The target is profilin from budding yeasts (Saccharomycetales).

Target sequence: MSWQAYTDNLIATGKIDRAALYSRAGDSQWAQSQNLVLGGGEIQELAQGYDNPSELQAKGLHVQGQKYFLIKADDRSIYGKHDAEGIIAVRTKQTILIGHYPAGVQAGEATTIVEKLADYLISVGY

Starting minibinder sequence: QPSPAEQFAAFLILLELLLSTQPRLTRRQYRVVRRLYREQYPGATPEQKRAFDRLRRRYRRRHRAFWDYLDQ

Backbone model:
Amino acid sequence: MSWQAYTDNLIATGKIDRAALYSRAGDSQWAQSQNLVLGGGEIQELAQGYDNPSELQAKGLHVQGQKYFLIKADDRSIYGKHDAEGIIAVRTKQTILIGHYPAGVQAGEATTIVEKLADYLISVGY
Amino acid sequence: QPSPAEQFAAFLILLELLLSTQPRLTRRQYRVVRRLYREQYPGATPEQKRAFDRLRRRYRRRHRAFWDYLDQ
Repeated sequence: MSWQAYTDNLIATGKIDRAALYSRAGDSQWAQSQNLVLGGGEIQELAQGYDNPSELQAKGLHVQGQKYFLIKADDRSIYGKHDAEGIIAVRTKQTILIGHYPAGVQAGEATTIVEKLADYLISVGY
Repeated sequence: QPSPAEQFAAFLILLELLLSTQPRLTRRQYRVVRRLYREQYPGATPEQKRAFDRLRRRYRRRHRAFWDYLDQ
């Protein structure tokens, strides 16, 4: 058991089909499930966007080469959307927790799932 | 590295969310959830096992097929 348990637990919901956990600075991937791997520029763009959301609002976020239109960006949560699928990326004390949801999943369902796990990580110091 | 108890706590949180928001889980959810349960339950504390039992009692009727599947 490892950090992988958290990304696997997201997959088990059936609403998140790919998941990843990065260090808060975005310099290391701690786990992933179902091949959610951001390129170096993509994870740095995301990691910096929590402190400067104006850049993401102008440019969107990029995940595995796909641009996602920015729906929300604040100091904790960045949500992106491309057609009917989306990205939920929540920053905790030590991590960035990322979930992707496919077409057919309600954005609110995906959001609640990722945010709930992020709340737990924060509560235990991660 | 997260402890086994921390891993199971996350599992419980997400399981309760599923049971409370879905009228019925899919067969794929059944399989993945049972696999993670079998992997993570041995690391649960006695308090967490009691919490799991309370969750099971709360949702017994609404998700009977899931609980039967989990016991197989």

All structures and binding effects described here are predicted by computation, not measured in a laboratory.

What happens when Leu36, in the binder's second helix, changes to Val?

Prediction: The modelled interaction gets stronger. Leucine lies against target Asp8 and Asn9, whereas the shorter valine meets Ala12. Binder Gln7 gains a hydrogen bond to target Asn9 involving the backbone, and binder Val32 reaches target Ile11. A smaller side chain may let the helices settle more closely. Val36 is carried forward.

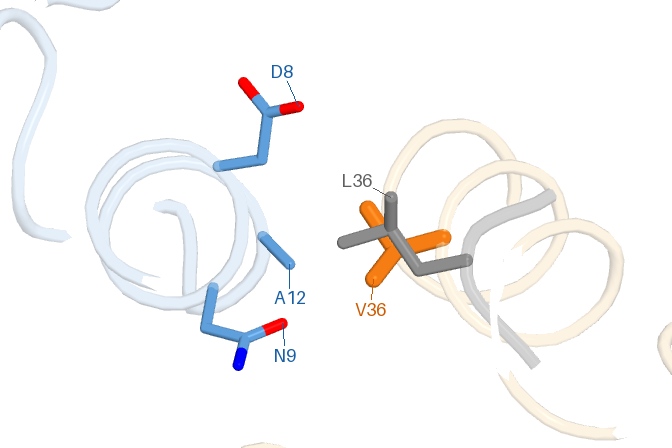
Leu36 to Val near target Asp8, Asn9 and Ala12, with the old side chain gray, the new one orange and target residues blue. In every panel, a dashed line is a polar contact in that particular model; a bond that most other predictions lack is treated as absent in the text.

How does the binder respond to Gln1 to Gly, in its opening loop, with Gln7 to Ala in the first helix?

Prediction: The pair is expected to help. Position 1 only grazes the target either way. Ala7 gives up contact with target Ala5 but keeps the backbone hydrogen bond to Asn9, which needs no glutamine side chain. Binder Pro2 gains target Met1, though other contacts disappear, so the cause is unclear. Both substitutions join the best design so far.

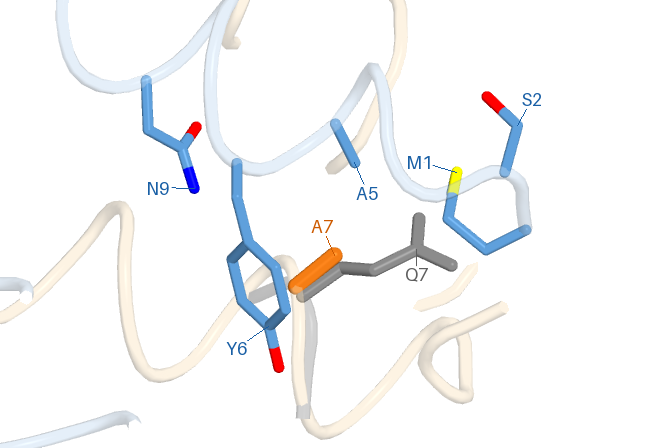
Gln7 to Ala, with target Met1, Ser2, Ala5, Tyr6 and Asn9.

What if binder Gly1 changes to Lys and Val36 to Tyr?

Prediction: The predicted effect is strongly negative. Lys1 remains peripheral, and Tyr36 touches target Asp8 and Ala12, as valine does in the best design so far. However, binder Pro2 loses target Met1 and binder Val32 loses Ile11. The bulky ring may prop the helix away, although the lysine could also contribute. Neither is kept.

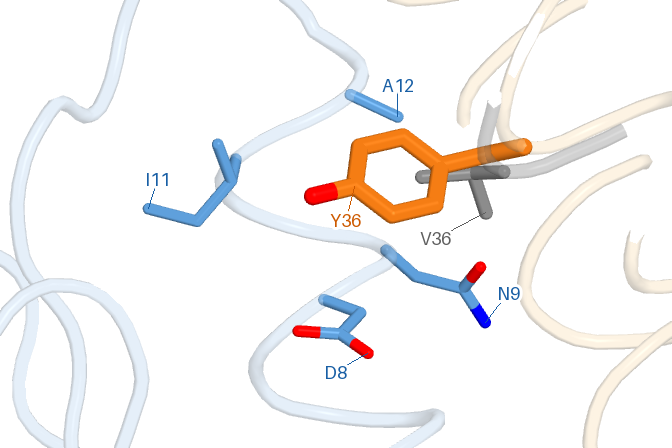
Val36 to Tyr beside target Asp8, Asn9, Ile11 and Ala12.

What follows from Pro4 to Leu and Leu18 to His, both in the binder's first helix?

Prediction: The modelled interaction gets weaker. Leu4 preserves proline's contact with target Met1, but His18 only brushes target Thr13, against which leucine rests. Binder Leu14 also loses target Leu10. A polar ring may cover this patch less well than leucine, and the pair is dropped.

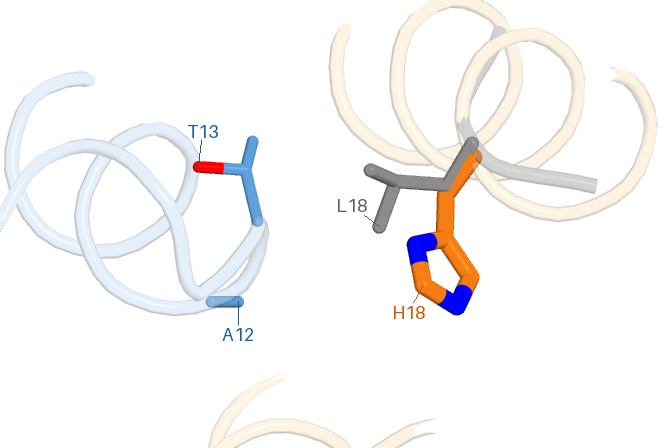
Leu18 to His near target Ala12 and Thr13.

How does the design fare with Pro2 to Gln in the binder's loop and Glu6 to Leu in its first helix?

Prediction: This round is expected to hurt. Proline nestles among target Met1, Ser2, Trp3 and Tyr6, while glutamine retains only Trp3. Leu6 keeps the backbone hydrogen bond to target Tyr120 and adds a nonpolar contact with Val124. That gain may not repay the loss of proline's rigid, close fit. Both are set aside.

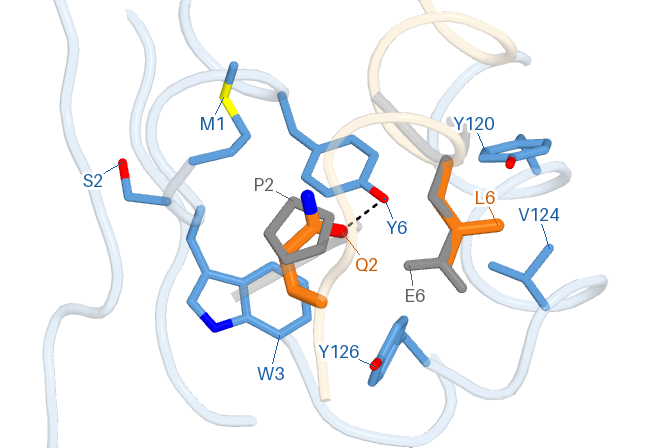
Pro2 to Gln and Glu6 to Leu, with target Met1, Ser2, Trp3, Tyr6, Tyr120, Val124 and Tyr126.

What does binder Val36 to Thr do?

Prediction: The predicted effect is about neutral. Threonine has nearly valine's shape, with a hydroxyl replacing a methyl. It keeps target Ala12 but loses Asp8, and binder Val32 loses target Ile11. Compact size seems to matter more here than being wholly nonpolar. Val36 stays.

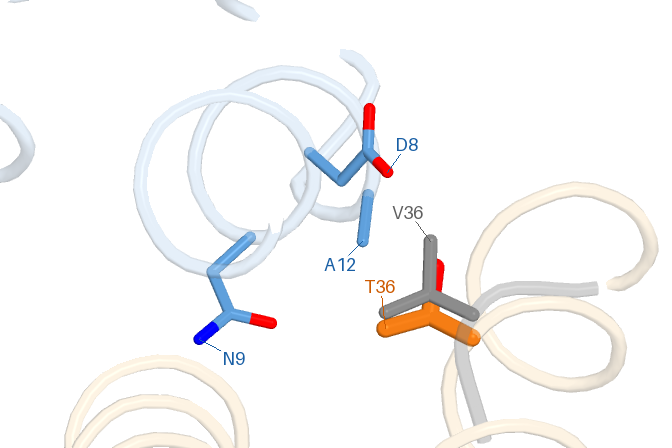
Val36 to Thr beside target Asp8, Asn9 and Ala12.

What comes of Ala10 to Val in the binder's first helix?

Prediction: The modelled interaction gets much weaker. Alanine sits against target Tyr6 and Tyr120, and valine additionally reaches Asn9 and Leu117. Yet binder Glu6 loses its backbone hydrogen bond to target Tyr120, and binder Val36 loses Asp8. The extra contacts probably reflect crowding in a space sized for a methyl group. Ala10 remains.

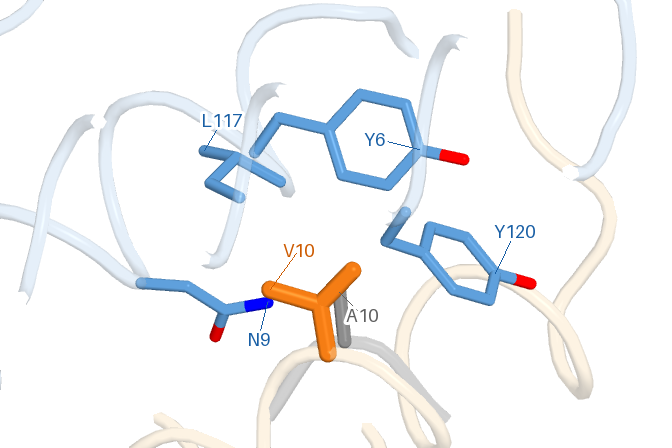
Ala10 to Val among target Tyr6, Asn9, Leu117 and Tyr120.

What about Phe11 to Leu together with Ile13 to Thr, on that same binder helix?

Prediction: The predicted effect is large and negative. Leu11 makes fuller contact with target Asn9 than phenylalanine does. Isoleucine spans target Lys116 and Tyr120, but the smaller, polar threonine reaches only Lys116. Losing nonpolar cover on the tyrosine is a plausible cost, though the substitutions are not tested separately. Neither is retained.

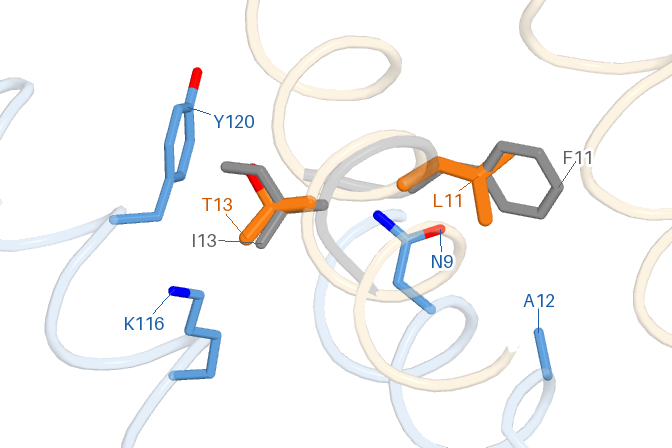
Ile13 to Thr and Phe11 to Leu, with target Asn9, Ala12, Lys116 and Tyr120.

Where do binder Pro4 to Asp and Ile13 to Trp lead?

Prediction: Together they are expected to hurt considerably. Asp4 adds a hydrogen bond to the backbone of target Met1, while binder Pro2 loses that residue. Trp13 still touches target Lys116 and Tyr120. These contacts do not explain so large a drop, though tryptophan's bulk or the loss of proline at the helix start may matter. The pair is discarded.

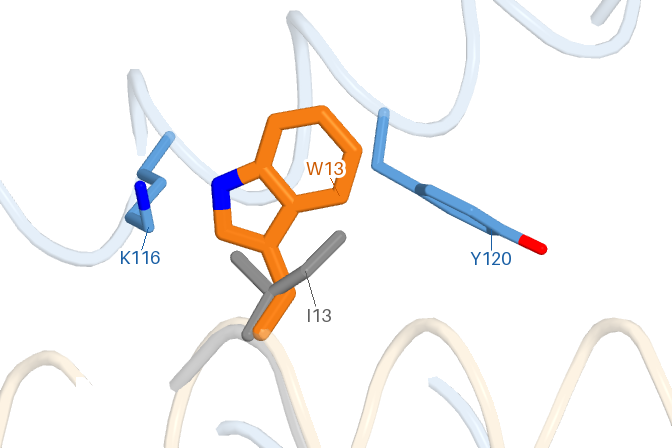
Ile13 to Trp beside target Lys116 and Tyr120.

What results from Gly1 to Val with Leu17 to Asp, the latter in the binder's first helix?

Prediction: The modelled interaction gets weaker. Val1 gains contact with target Ser2 and a backbone hydrogen bond to Tyr126. Leu17 covers target Thr112 and Ile113, whereas aspartate keeps Ile113, loses Thr112 and forms a salt bridge with Lys116. Stripping water from a charge beside a nonpolar patch may cost more than the bridge returns. Neither is adopted.

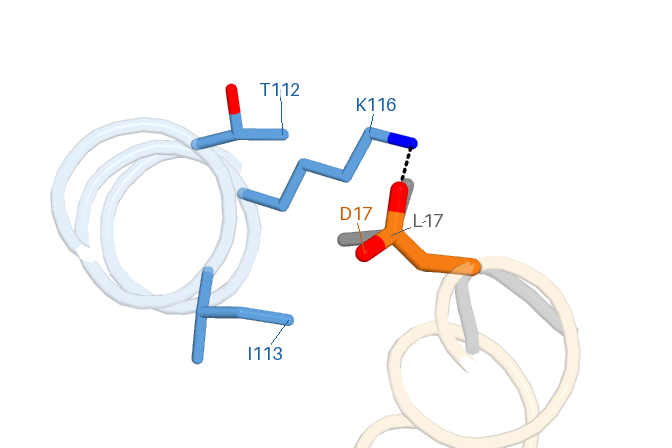
Leu17 to Asp near target Thr112, Ile113 and Lys116.

How do binder Glu6 to Leu and Ile13 to Val work together?

Prediction: Their predicted effect is negative. Leu6 again adds target Val124 and keeps the backbone bond to Tyr120. Val13, like threonine earlier, touches target Lys116 but falls short of Tyr120. Since valine is nonpolar, reach may matter as well as chemistry, though Leu6 could share responsibility. The best design so far stands.

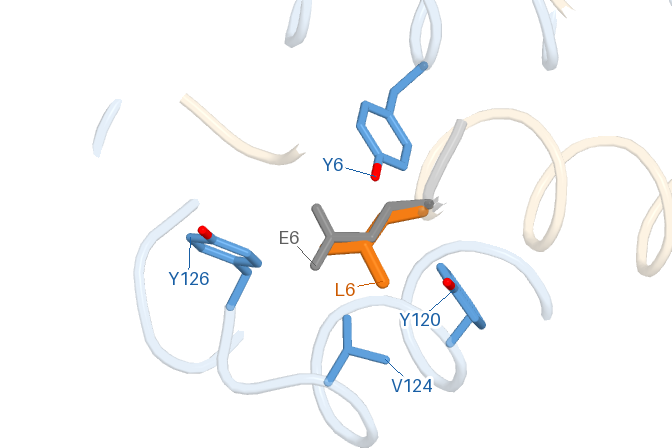
Glu6 to Leu, with target Tyr6, Tyr120, Val124 and Tyr126.

What happens with Pro2 to Leu in the binder's loop and Leu14 to Ser in its first helix?

Prediction: This round is expected to hurt greatly. The complex has no reliable predicted arrangement, so new contacts cannot be described. Before the change, Pro2 fits against the start of the target chain, and Leu14 covers target Asn9, Leu10 and Thr13. Small, polar serine probably leaves that patch bare, but either substitution could be responsible. Both are dropped.

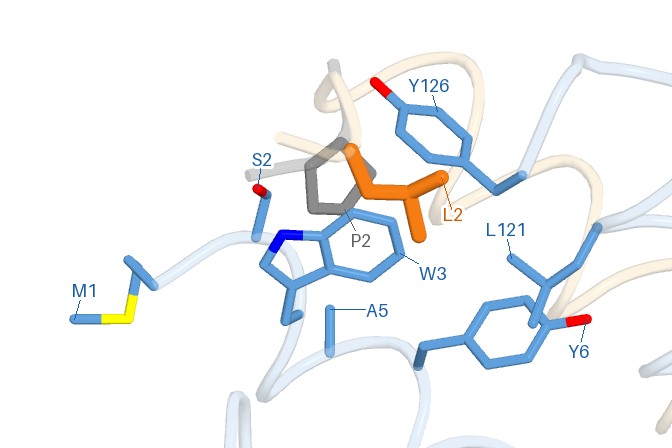
Pro2 to Leu, with target Met1, Ser2, Trp3, Ala5, Tyr6, Leu121 and Tyr126.

What is the effect of Ala9 to Asp and Leu17 to Lys in the binder's first helix?

Prediction: The modelled interaction becomes far weaker. Asp9 lies against target Tyr120 as alanine does, now placing a charge by the ring. Lys17 keeps target Thr112, loses Ile113 and meets the like-charged Lys116. Both sites plausibly prefer uncharged side chains, so Ala9 and Leu17 are retained.

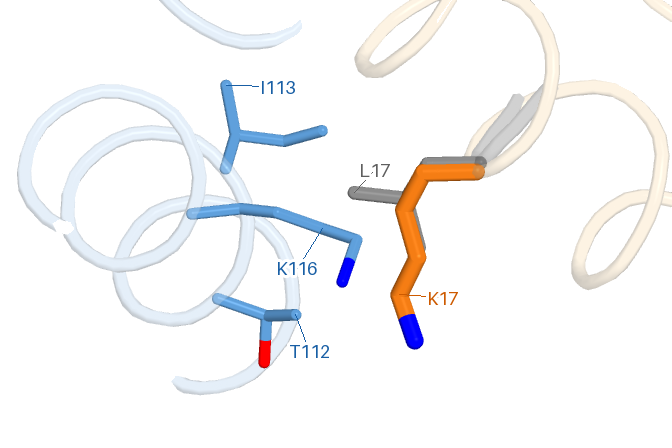
Leu17 to Lys near target Thr112, Ile113 and Lys116.

What if Val32 changes to Gln and Glu39 to Arg, both in the binder's second helix?

Prediction: The predicted effect is positive. Gln32 preserves valine's contacts with target Ile11 and Ala12. Glu39 sits near the similarly negative target Asp8, while Arg39 only skims Met1. Relief of that repulsion is a likely explanation, although glutamine may contribute. Both enter the best design so far.

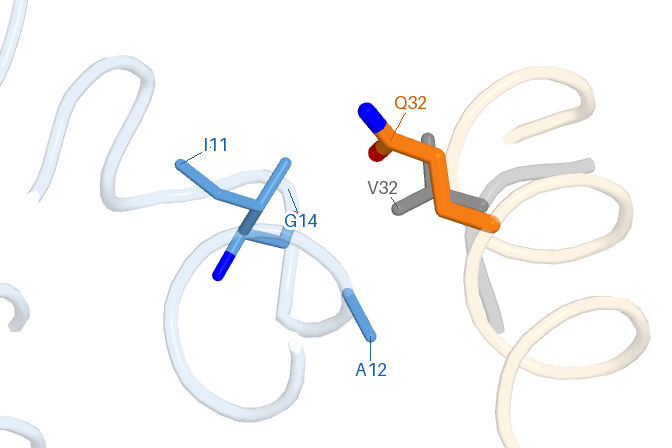
Val32 to Gln near target Ile11, Ala12 and Gly14.

What does binder Phe11 to Ala do by itself?

Prediction: It is expected to hurt. Either side chain makes only glancing contact with target Asn9. Elsewhere, binder Ile13 loses target Lys116 and binder Ala7 gains Met1. The phenylalanine may act indirectly, supporting the binder's fold or the position of its helix. Phe11 is kept.

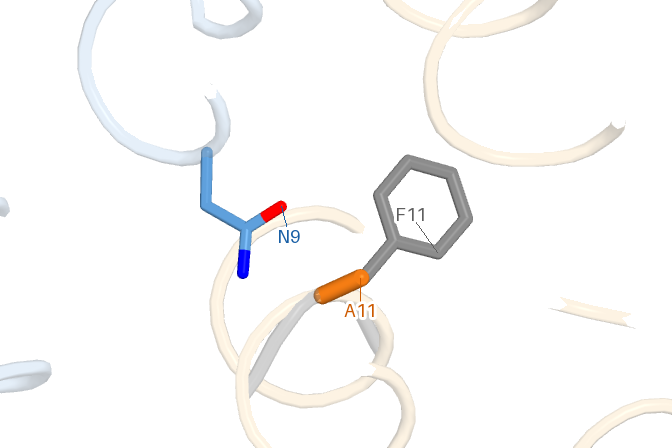
Phe11 to Ala beside target Asn9.

How does the binder fare with Pro2 to Gln and, in its second helix, Gln40 to Tyr?

Prediction: The modelled interaction gets much weaker. Gln2 again holds only target Trp3, giving up proline's broader fit and, in this design, a backbone-to-backbone hydrogen bond with Met1. Gln40 touches target Met1 and hydrogen bonds to Asn9, but tyrosine trades these for Ala5. Both losses probably loosen the hold on this end of the target. Neither substitution is kept.

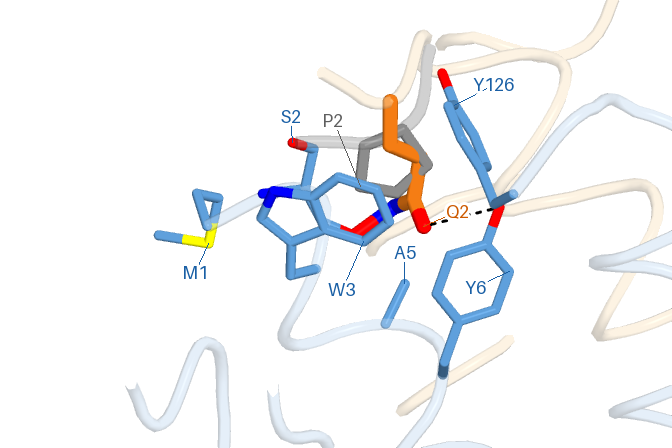
Pro2 to Gln, with target Met1, Ser2, Trp3, Ala5, Tyr6 and Tyr126.

What follows from binder Leu14 to Ile with Val36 to His?

Prediction: The predicted effect is sharply negative. Isoleucine, branching closer to the backbone, loses target Leu10 and only grazes Asn9 and Thr13. His36 keeps target Asp8 and Ala12 and adds a hydrogen bond to Asn9, but binder Ala7 loses its bond to that residue, and binder Pro2 loses Met1. Altered shape at 14 or bulk at 36 may unseat the helices. The pair is rejected.

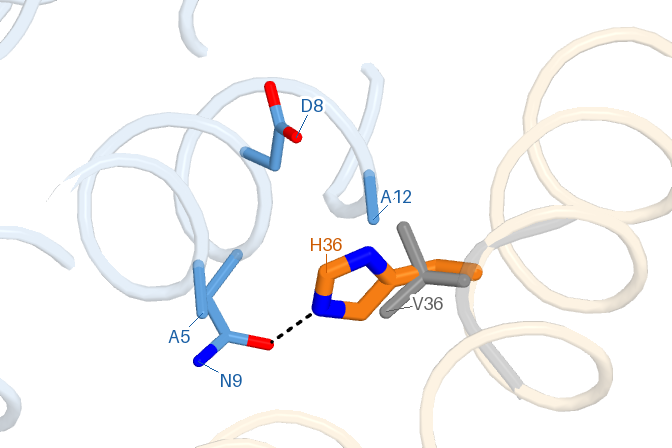
Val36 to His among target Ala5, Asp8, Asn9 and Ala12.

What comes of Ser3 to Val in the binder's loop with Gln40 to Thr?

Prediction: These are expected to hurt substantially. Ser3 brushes target Met1, while valine finds no lasting contact. Thr40 merely grazes target Ala5, losing glutamine's contact with Met1 and its hydrogen bond to Asn9. Binder Pro2 and Ala7 also lose their hydrogen bonds. Threonine is probably too short, though valine may disturb the start of the first helix. Neither is carried forward.

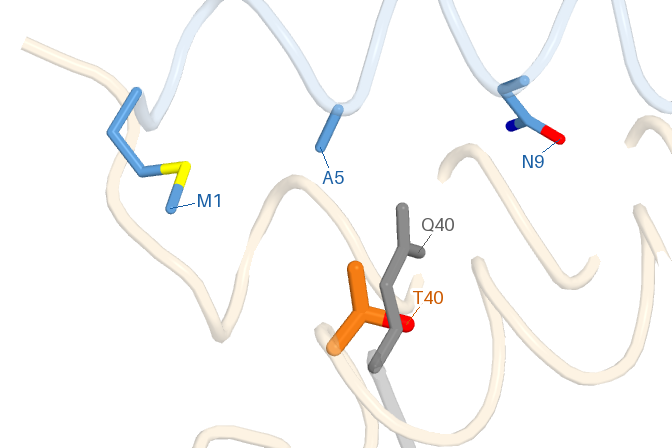
Gln40 to Thr near target Met1, Ala5 and Asn9.

The best design overall carries Gln1 to Gly, Gln7 to Ala, Val32 to Gln, Leu36 to Val and Glu39 to Arg. Its predicted binding is much stronger than the starting design's, and its interface is modelled with confidence.

Final sequence: GPSPAEAFAAFLILLELLLSTQPRLTRRQYRQVRRVYRRQYPGATPEQKRAFDRLRRRYRRRHRAFWDYLDQ

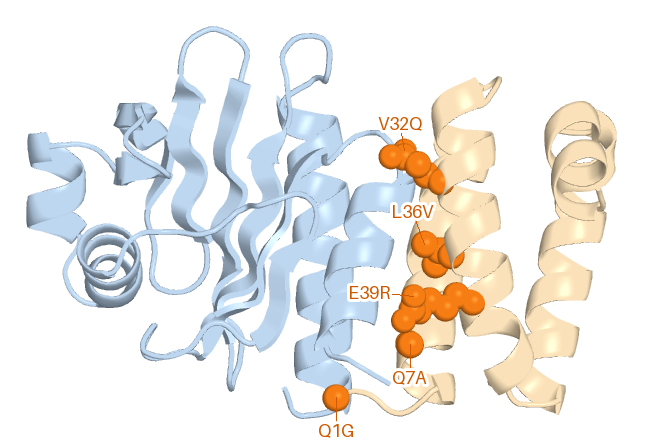
The whole final complex, with the target pale blue, the binder pale orange and side chains that differ from the start as orange spheres.

Against this target, the predictions favor a closely fitted, largely nonpolar face on the binder's first helix. That means small Ala9 by target Tyr120, small Ala10 against Tyr6 and Tyr120, and Ile13 spanning Lys116 and Tyr120. Binder Leu14 covers target Asn9, Leu10 and Thr13, Leu17 covers Thr112 and Ile113, and Leu18 adds contact with Thr13. Phe11 appears to support this face from the side.

Around it, the predictions favor rigid Pro2 at the start of the target chain and backbone hydrogen bonds from binder positions 6 and 7 to target Tyr120 and Asn9. On the second helix, they favor a compact valine or threonine at 36, the reach of glutamine at 40 to bond with target Asn9, and probably no negative charge at 39, near target Asp8.

They disfavor extra bulk at binder positions 10 and 36 and, less certainly because those substitutions come in pairs, charges at 9 and 17, shorter or much larger side chains at 13, and replacing Pro2 or Leu14. An added contact or hydrogen bond is not expected to help if it displaces the fit around it.